# Tuning an antibody Fv against a DUF3227 protein

The target, a DUF3227 domain-containing protein from a Candidatus Bathyarchaeota archaeon: MTETEKLFNNILIEAIDEGLLILSESGREVVYSHLHNYYGLKKEDIPKNLATFLNCIRKIFGSGAFVIEKAIIKTLYKKLD

The starting antibody Fv: VH: QVQLVQSGAEVKKPGSSVKVSCKASGGSISDDAISWVRQAPGQGLEWMGWIFINSGFANYAQKFQGRVIITADESSNTAYMELNSLKSEDTAVYYCAKIKFEDDEGDLDGYTAYIDIWGQGTMVTVSS VL: DIVLTQTPLSLPVSLGDQASISCRSSQSLQNSSGINNLHWYLQKPGQSPKLLIYKASERFSGVPDRFSGSGSGTDFTLKISRVEAEDLGVYFCSQLTDLRPVTFGAGTKLELK

Backbone model:
């Protein structure tokens, strides 16, 4: 993995972590717990398993999932700016 | 159109628990969030918490944390709210309400959320 | 939590009067695309609340055009051009932002003089 890929993955994890705060801190922790318990994924593994993470979000939030996805993308865009 | 039908009125003693049901008809709510809101006599609306039906993911108002349990049964299209350790000030009408999410596609900030459908309410009276 | 402050808390009217109800938010409810996430509900006596106006100014299906909503950011207004008997009840403003707690104004009781 290149240094550029490592940097991007860290920025993506930060964007997910901050974007999930729209749920409050406790809500964010429940999402990470669901990801771990039902998908076997830790936060640090999300960049290599992004499709699984997005599927988890969509399963949890249904018709509201796009709100979380948009918050993450918006945060990511700010960090890459 | 989806309708939310709640269980009947209940009279409870202090210290007991109540569990109110909210069944959807006319469509599935499995992809939706259900909010619980109460209204004491002559008073305003107080949010208690919400649940996403499909996953059972629930979040609670701080005031009710530790006393309220919100659950769902996706297969019966039903949400539940259980309030424990009842006190006289818990006398209220309890509503379930469906949250509608609207996406303004192509815009990262373009969305809205609101309650579009309310249940008929369930009166819970707590008296000694 | 976002605090919504309604004024007045009681609004006595005669049928046919124009009525105006204010809702002020402790922080802006306007997102960067210009959508104002402030909604109005009417609770008629003995009934559950019903959606009246959403996104500050959009009438919900079946709501008469004598109801109008306006405002942006932190200050919002609901107007009724000619009050009818079926309009009596309690009006609530509400917001749900970022999947955080839903908050409501204290309500405005529209009642006959």
């Amino acid at each position: 993995m290149t240094e550029t890929e490592k940097l991007f993955n860290n920025i993506l994890i930060e964007a997910i972590d901050e974007g999930l705060l729209i749920l409050s801190e406790s809500g964010r922790e429940v999402v990470y717990s669901h990801l771990h318990n039902y998908y076997g994924l830790k936060k640090e593994d999300i960049p290599k398993n992004l499709a699984t993470f997005l599927n988890c979000i969509r399963k949890i939030f249904g018709s509201g999932a796009f709100v979380i996805e948009k918050a993450i993308i918006k945060t990511l865009y700010k960090k890459l700016d | 159109q989806v309708q939310l039908v709640q269980s009947g009125a209940e009279v409870k003693k202090p210290g007991s628990s109540v569990k109110v049901s909210c069944k959807a008809s006319g469509g599935s709510i499995s992809d939706d969030a259900i909010s619980w809101v109460r209204q004491a006599p002559g008073q305003g609306l107080e949010w208690m918490g919400w649940i996403f039906i499909n996953s059972g993911f629930a979040n609670y108002a701080q005031k009710f944390q530790g006393r309220v349990i919100i659950t769902a049964d996706e297969s019966s299209n039903t949400a539940y709210m259980e309030l424990n350790s009842l006190k006289s000030e818990d006398t209220a009408v309890y509503y379930c309400a469906k949250i509608k999410f609207e996406d303004d596609e192509g815009d990262l900030d373009g969305y809205t959320a609101y309650i579009d459908i309310w249940g008929q309410g369930t009166m819970v009276t707590v008296s000694s | 939590d976002i605090v919504l402050t309604q004024t007045p808390l009681s609004l006595p009217v005669s049928l046919g009067d124009q009525a105006s109800i204010s809702c002020r938010s402790s922080q802006s409810l306007q997102n960067s695309s210009g959508i104002n996430n402030l909604h109005w509900y009417l609770q008629k006596p003995g009934q559950s609340p019903k959606l009246l106006i959403y996104k500050a100014s959009e009438r919900f299906s079946g709501v008469p055009d004598r109801f109008s909503g306006s405002g942006s950011g932190t200050d919002f207004t609901l107007k009724i051009s000619r009050v009818e008997a079926e309009d009596l009840g309690v009006y609530f403003c509400s917001q749900l932002t970022d999947l955080r707690p839903v908050t409501f104004g204290a309500g405005t009781k529209l009642e006959l003089k």

The site is mostly helical and spans Leu21 to His34 and Lys59 to Tyr77, mixing hydrophobic side chains, lysines and a short Gly62–Ser63 loop. Heavy- and light-chain residues carry H: and L:, numbered sequentially along each chain; unprefixed residues are the target's. Every structure and binding verdict here comes from computation, not experiment. Each mutant is compared with the baseline, the best design so far.

## H:F57L, H:D103L and L:L99P

H:Phe57 rests on Gly27, Val30, Ile60 and Phe61, H:Asp103 pairs with Lys70, and L:Leu99 contacts Leu23, Val67 and Ile68. Would this mutant bind more weakly or more strongly?

Far more weakly, the prediction says. No reliable pose emerges, perhaps because three contact points change at once.

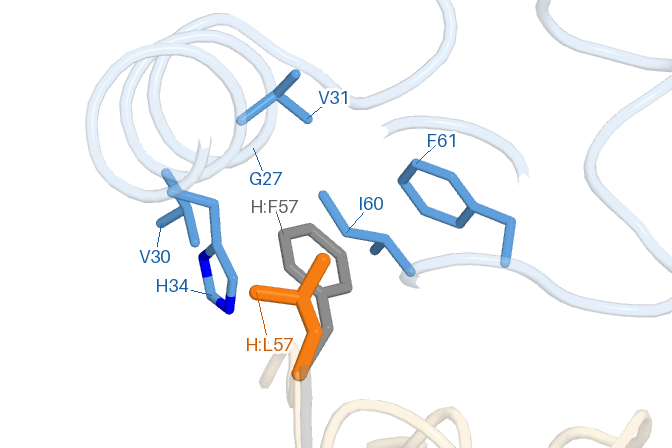
H:F57L overlaid on the baseline pose near Val30 and Phe61, with the old side chain gray, the new orange and the target blue. In every panel, a dashed line is a polar contact in that particular model; the description keeps to bonds found in a majority of the models.

## H:S55T and H:F101K

H:Ser55 hydrogen-bonds to the Ile60 backbone, and H:Phe101 lies against Ser63, Gly64, Phe66 and Val67. Will the target be held less tightly?

Yes, much less tightly in the model, which finds no convincing placement. Lysine's charge probably suits that largely nonpolar patch poorly.

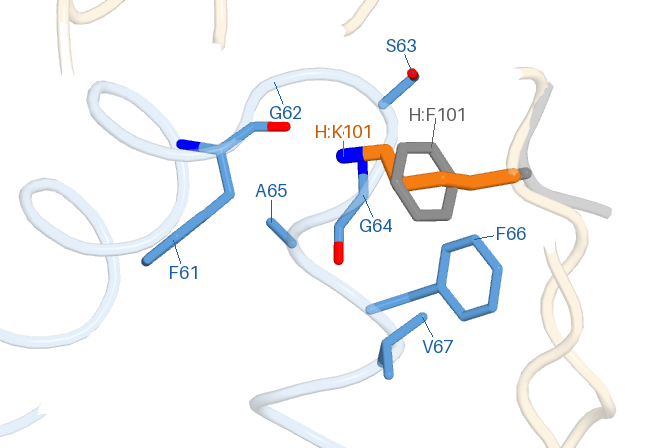
H:F101K overlaid on the baseline pose near Gly64 and Phe66.

## H:S55L and H:D107E

H:Ser55 bonds to Ile60, and the H:Asp107 backbone to Lys70. Should these changes be avoided?

Together, yes: predicted binding drops. H:Glu107 keeps its bond and H:Leu55 reaches Val30, Val31, His34 and Phe61, but the Ile60 bond vanishes and H:Asp31 loosens from Ser63. Extra packing may not repay the lost polar contacts.

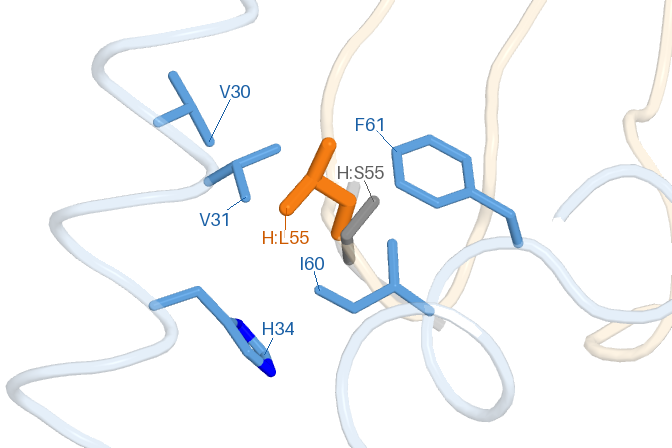
H:S55L near Val30, His34 and Ile60, with the old binder overlaid on the new pose.

## H:F57I and H:F101Y

H:Phe57 covers the patch around Val30 and Phe61, and H:Phe101 the one around Phe66. Is binding enhanced?

No, it is predicted to diminish. H:Ile57 gains His34 but loses Gly27 and Phe61, while H:Tyr101 gives up Ser63 and Val67. Either poorer fit could be responsible.

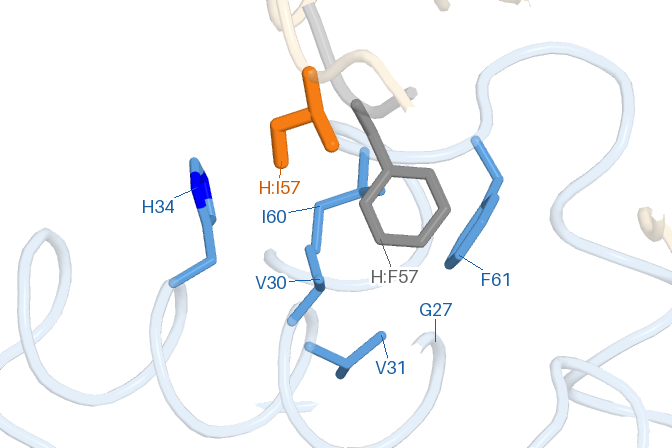
H:F57I near Val30, His34 and Phe61.

## H:D31E and H:F57W

H:Asp31 sits on Gly62 and hydrogen-bonds to Ser63; H:Phe57 meets Gly27, Val30, Ile60 and Phe61. Is binding increased, decreased or unchanged?

About unchanged, by prediction, so the baseline stays. H:Glu31 retains its backbone bonds to Ser63 and H:Trp57 misses only Gly27, which apparently preserves the essentials.

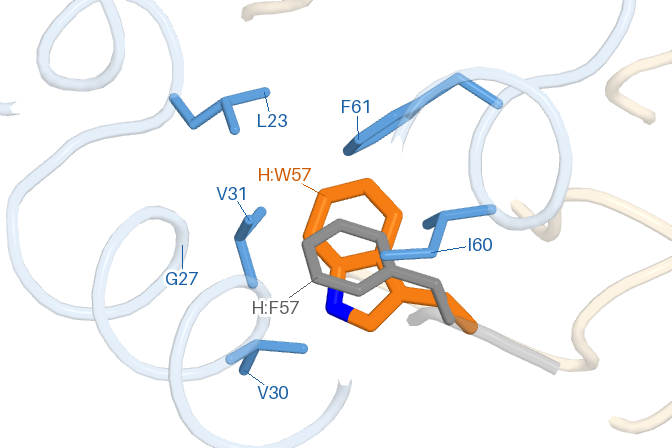
H:F57W near Val30, Ile60 and Phe61.

## H:F57L and L:D98G

H:Phe57 occupies the Val30 patch, and L:Asp98 leans on Ile22. Does this pair help, hurt or do neither?

It helps predicted binding and becomes the baseline. H:Leu57 trades Gly27 for His34 while keeping Val30, Ile60 and Phe61. L:Gly98 only grazes the target, but L:Leu99 gains a backbone bond with Ile22. Glycine's flexibility may permit that bond, though neither change is tested alone.

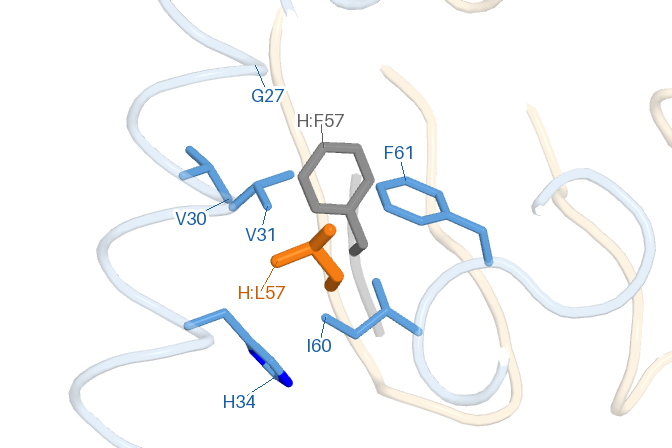
H:F57L near Val30, His34 and Phe61.

## H:D32E, H:G110Q and H:Y111F

H:Asp32 brushes Ser63, H:Gly110 skims Lys70, and H:Tyr111 presses on Phe66 and Val67. Would binding be weaker or stronger?

Weaker, most likely. Yet H:Glu32 bonds to Ser63, the H:Gln110 backbone bonds to Lys70, and H:Phe111 keeps both partners. H:Asp31 loses its packing on Ser63, but the contacts offer little explanation.

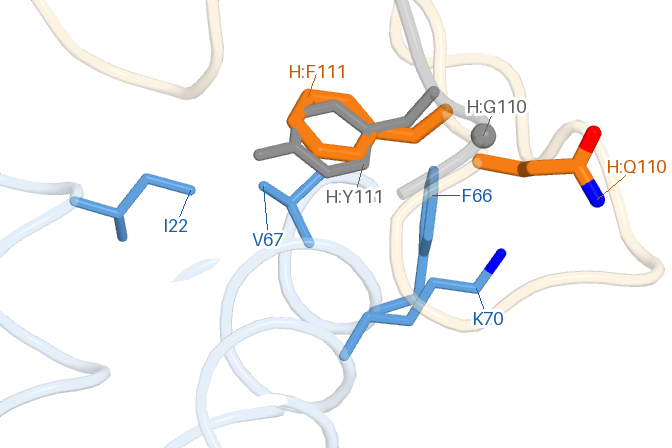
H:Y111F and H:G110Q near Phe66, Val67 and Lys70.

## H:D103L, H:D107Y and L:G98M

H:Asp103 touches Phe66 and forms a salt bridge with Lys70, which also bonds to the H:Asp107 backbone. L:Gly98 lies lightly against Ile22 and Val67. Will the grip loosen?

Yes, sharply, according to the model, and no dependable pose remains. Three bulkier, uncharged side chains may disturb the loops.

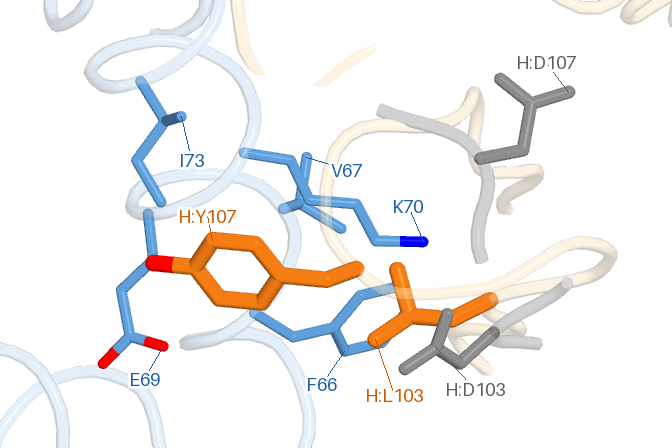
H:D103L and H:D107Y overlaid on the baseline pose near Phe66 and Lys70.

## H:F52Y and H:D109E

H:Phe52 contacts Phe61, and H:Asp109 forms a salt bridge with Lys74. Are these changes best avoided?

As a pair, yes: computed binding falls steeply. Both keep their partners, although H:Leu57 leaves His34 and L:Leu99 loses its Ile22 bond. These small shifts hardly explain so large a drop.

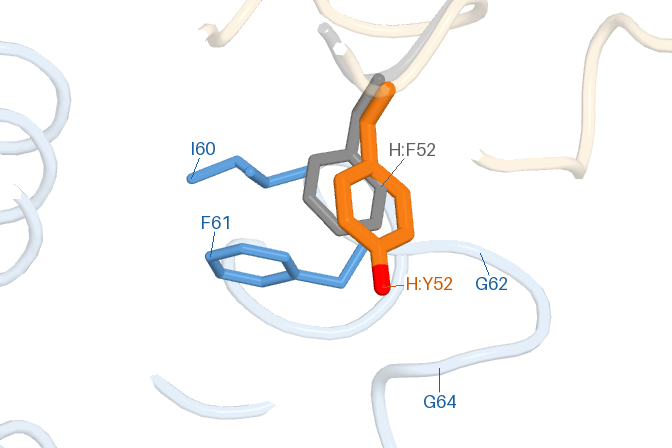
H:F52Y near Ile60 and Phe61.

## H:Y114W and L:G98D

H:Tyr114 makes no lasting target contact, and L:Gly98 just reaches Ile22 and Val67. Does this mutant enhance binding?

No, modelled binding is diminished. Neither new residue holds the target, and the L:Leu99–Ile22 bond and H:Leu57–His34 contact disappear. This fits the idea that glycine helps position the light-chain loop.

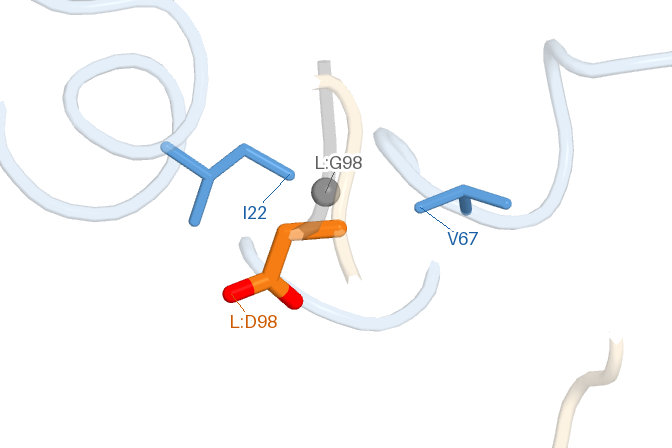
L:G98D near Ile22 and Val67.

## H:D103G, L:L96M and L:T97I

H:Asp103 engages Phe66 and Lys70, L:Leu96 has no steady partner, and L:Thr97 grazes Ile22. Does binding rise, fall or hold level?

It is predicted to rise, and all three changes join the baseline. The salt bridge goes, but the H:Asp104 backbone bonds to Lys70, H:Leu108 packs against that lysine, and H:Leu57 adds Val31. Glycine may let the heavy-chain loop settle better, although the light-chain changes could contribute indirectly.

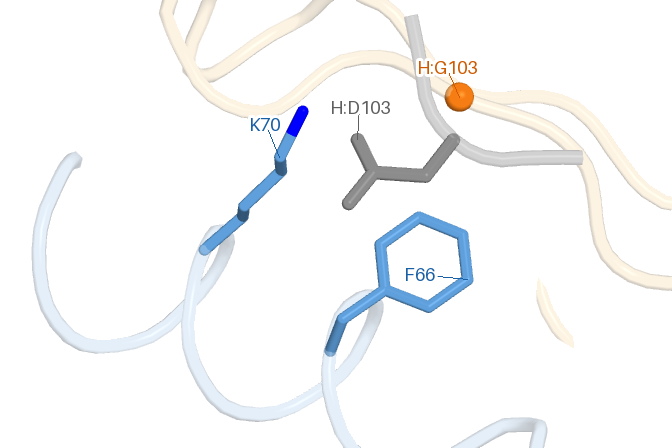
H:D103G near Phe66 and Lys70.

## H:D31A, H:L108D and L:G98I

H:Asp31 holds the Gly62–Ser63 loop, H:Leu108 lies along Lys70, Ile73, Lys74 and Tyr77, and L:Gly98 skims Ile22. Helpful, harmful or neutral?

Very harmful in the prediction, with no trustworthy pose. One plausible cause is that aspartate cannot replace leucine's packing on Ile73, Tyr77 and the lysines' hydrocarbon stems.

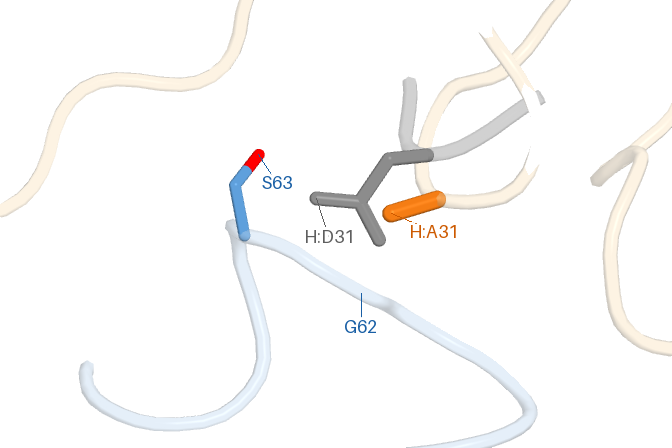
H:D31A near Gly62 and Ser63.

## H:E102V and L:S32W

H:Glu102 lightly touches Phe66, as L:Ser32 does Lys74. Would this mutant be the weaker binder or the stronger?

Much the weaker, most likely. H:Val102 still only brushes Phe66, and L:Trp32 finds no stable partner. The contacts leave the loss unexplained.

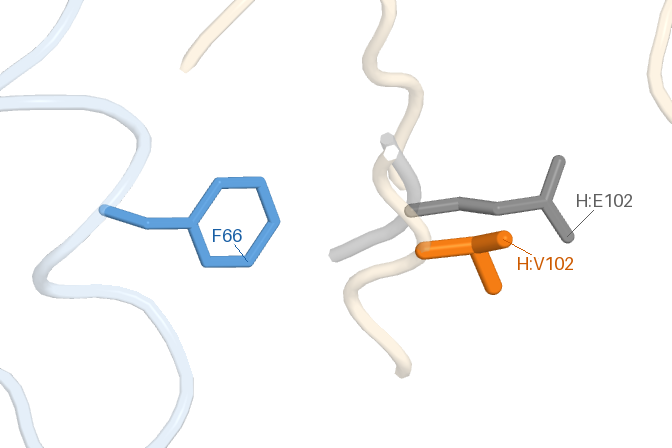
H:E102V near Phe66.

## H:L57M, H:E105N and L:P101S

H:Leu57 nestles among Val30, Val31, His34, Ile60 and Phe61; H:Glu105 grazes Lys70, and L:Pro101 grazes Ser24. Will the target be bound less tightly?

Yes, far less, as modelled. H:Met57 gains Gly27 but leaves Val31 and His34, and the H:Asn59–Ser26 and L:Arg100–Ile22 bonds break. Losing proline's rigidity may unsettle the neighboring arginine.

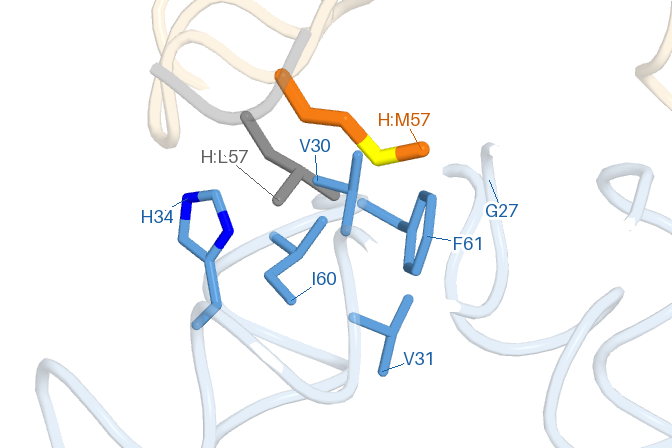
H:L57M near Gly27, Val31 and His34.

## H:D31N, H:F101Y and L:G98D

H:Asp31 bonds to Ser63, H:Phe101 covers Gly64 and Phe66, and L:Gly98 brushes Ile22. Should this combination be avoided?

Yes, expected binding drops heavily. H:Asn31 and H:Tyr101 keep the old contacts and L:Asp98 packs on Ile22, while H:Leu57 loses Val31. The contacts say little, but both H:Tyr101 and L:Asp98 appear in earlier losing mutants.

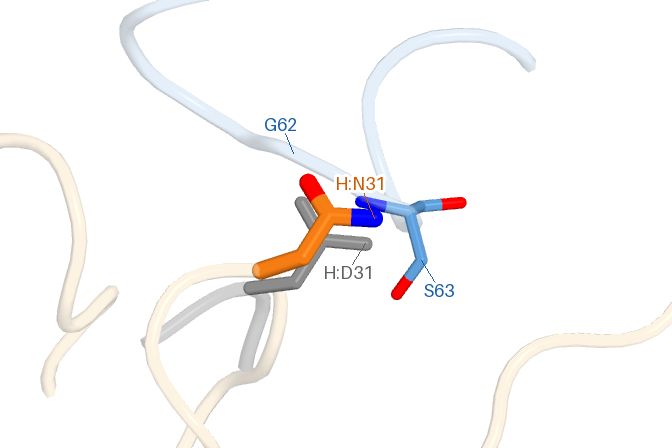
H:D31N near Gly62 and Ser63.

## H:D31N, H:K100R and L:V102I

H:Asp31 grips Gly62 and Ser63, whereas H:Lys100 and L:Val102 have no steady target contact. Is binding enhanced here?

Yes, the model finds it enhanced, making this the baseline. H:Asn31 keeps the backbone bonds to Ser63, and H:Phe101 regains contact with that serine. H:Arg100 and L:Ile102 stay off the target, so any benefit from them presumably comes through loop support.

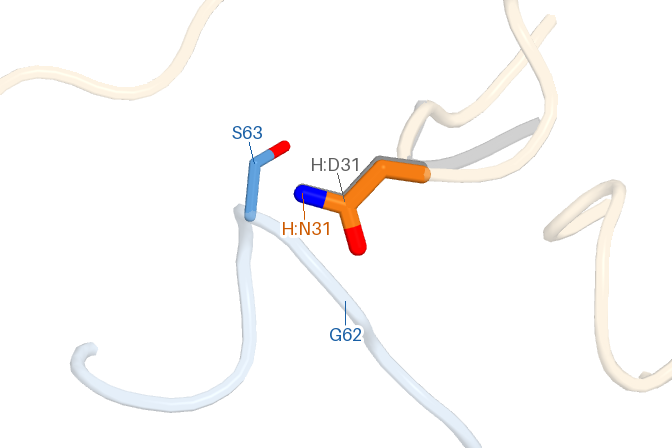
H:D31N beside Gly62 and Ser63.

## H:L57F, H:G103D and L:R100K

H:Leu57 fills the Val30 patch, H:Gly103 skims Phe66 and Lys70, and L:Arg100 bonds to the backbones of Leu21 and Ile22. Is binding increased, decreased or unchanged?

Greatly decreased, by computation. H:Phe57 gains Leu23 and Gly27 but loses His34, and H:Asp103 restores the salt bridge. However, L:Lys100 makes neither hydrogen bond, and H:Asn59 leaves Ser26. Those lost bonds may outweigh the gains.

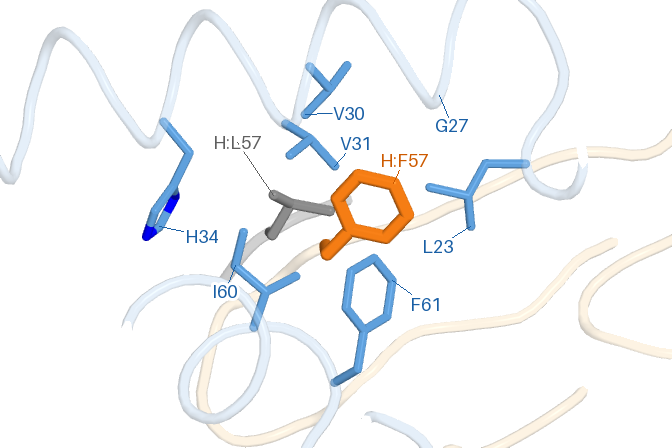
H:L57F near Leu23, Val30 and His34.

## H:F101Y, L:L99F and L:R100P

H:Phe101 contacts Ser63, Gly64 and Phe66. L:Leu99 packs on Leu23 and Phe61 and bonds to Ile22, while L:Arg100 bonds to Leu21 and Ile22. Do the changes help, hurt or neither?

They hurt predicted binding badly. Both new rings reach Val67, but the bonds to Leu21 and Ile22 are gone, as is the H:Asn59–Ser26 bond. Proline lacks both a backbone NH and arginine's hydrogen-bond donors, which probably contributes.

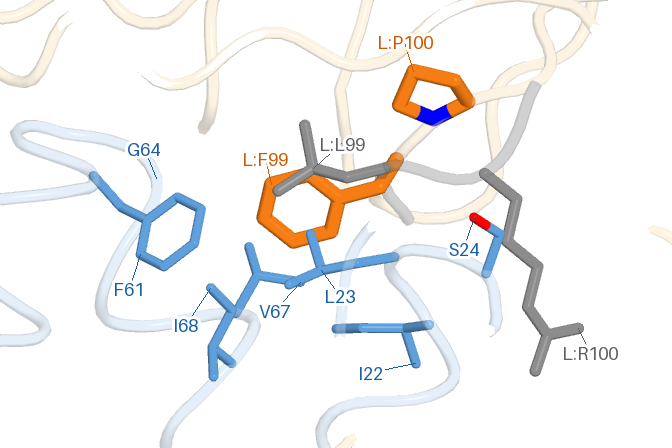
L:L99F and L:R100P near Ile22, Leu23 and Val67.

## The resulting design

The best design carries H:D31N, H:F57L, H:K100R, H:D103G, L:L96M, L:T97I, L:D98G and L:V102I, and is predicted, in a confident pose, to bind far better than the start.

Its sequence: VH: QVQLVQSGAEVKKPGSSVKVSCKASGGSISNDAISWVRQAPGQGLEWMGWIFINSGLANYAQKFQGRVIITADESSNTAYMELNSLKSEDTAVYYCAKIRFEGDEGDLDGYTAYIDIWGQGTMVTVSS VL: DIVLTQTPLSLPVSLGDQASISCRSSQSLQNSSGINNLHWYLQKPGQSPKLLIYKASERFSGVPDRFSGSGSGTDFTLKISRVEAEDLGVYFCSQMIGLRPITFGAGTKLELK

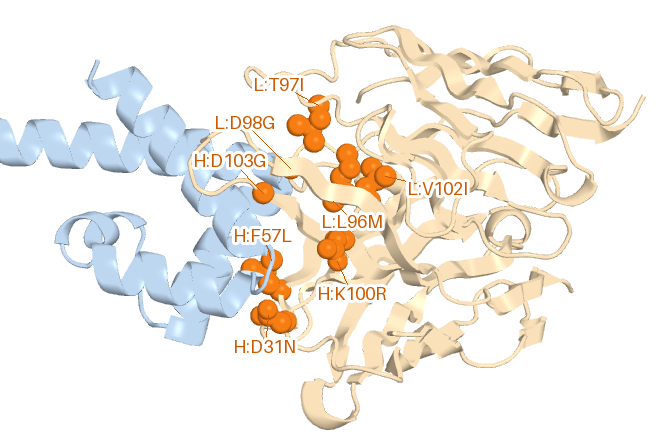
The final complex, target pale blue and binder pale orange, with changed side chains as orange spheres.

## What does this target want?

The predictions favor hydrophobic cover: leucine at H:57 against Val30, Val31, His34, Ile60 and Phe61; phenylalanines at H:52 on Phe61 and H:101 on Phe66; and leucines at H:108 along Ile73 and Tyr77 and L:99 on Leu23.

They also favor hydrogen bonds around these patches, from H:Asn31 to Ser63, H:Ser55 to Ile60, H:Asn59 to Ser26, and L:Leu99 and L:Arg100 to the Leu21–Ile22 backbone. H:Asp109 pairs with Lys74, while Lys70 seems well served by backbone bonds without a salt bridge. Glycine appears to suit H:103 and L:98.

The predictions discourage charge at H:101 or H:108, tyrosine at H:101, replacing L:Arg100, and trading hydrogen bonds for bulk. Because every mutant combines changes, these single-position preferences remain inferences.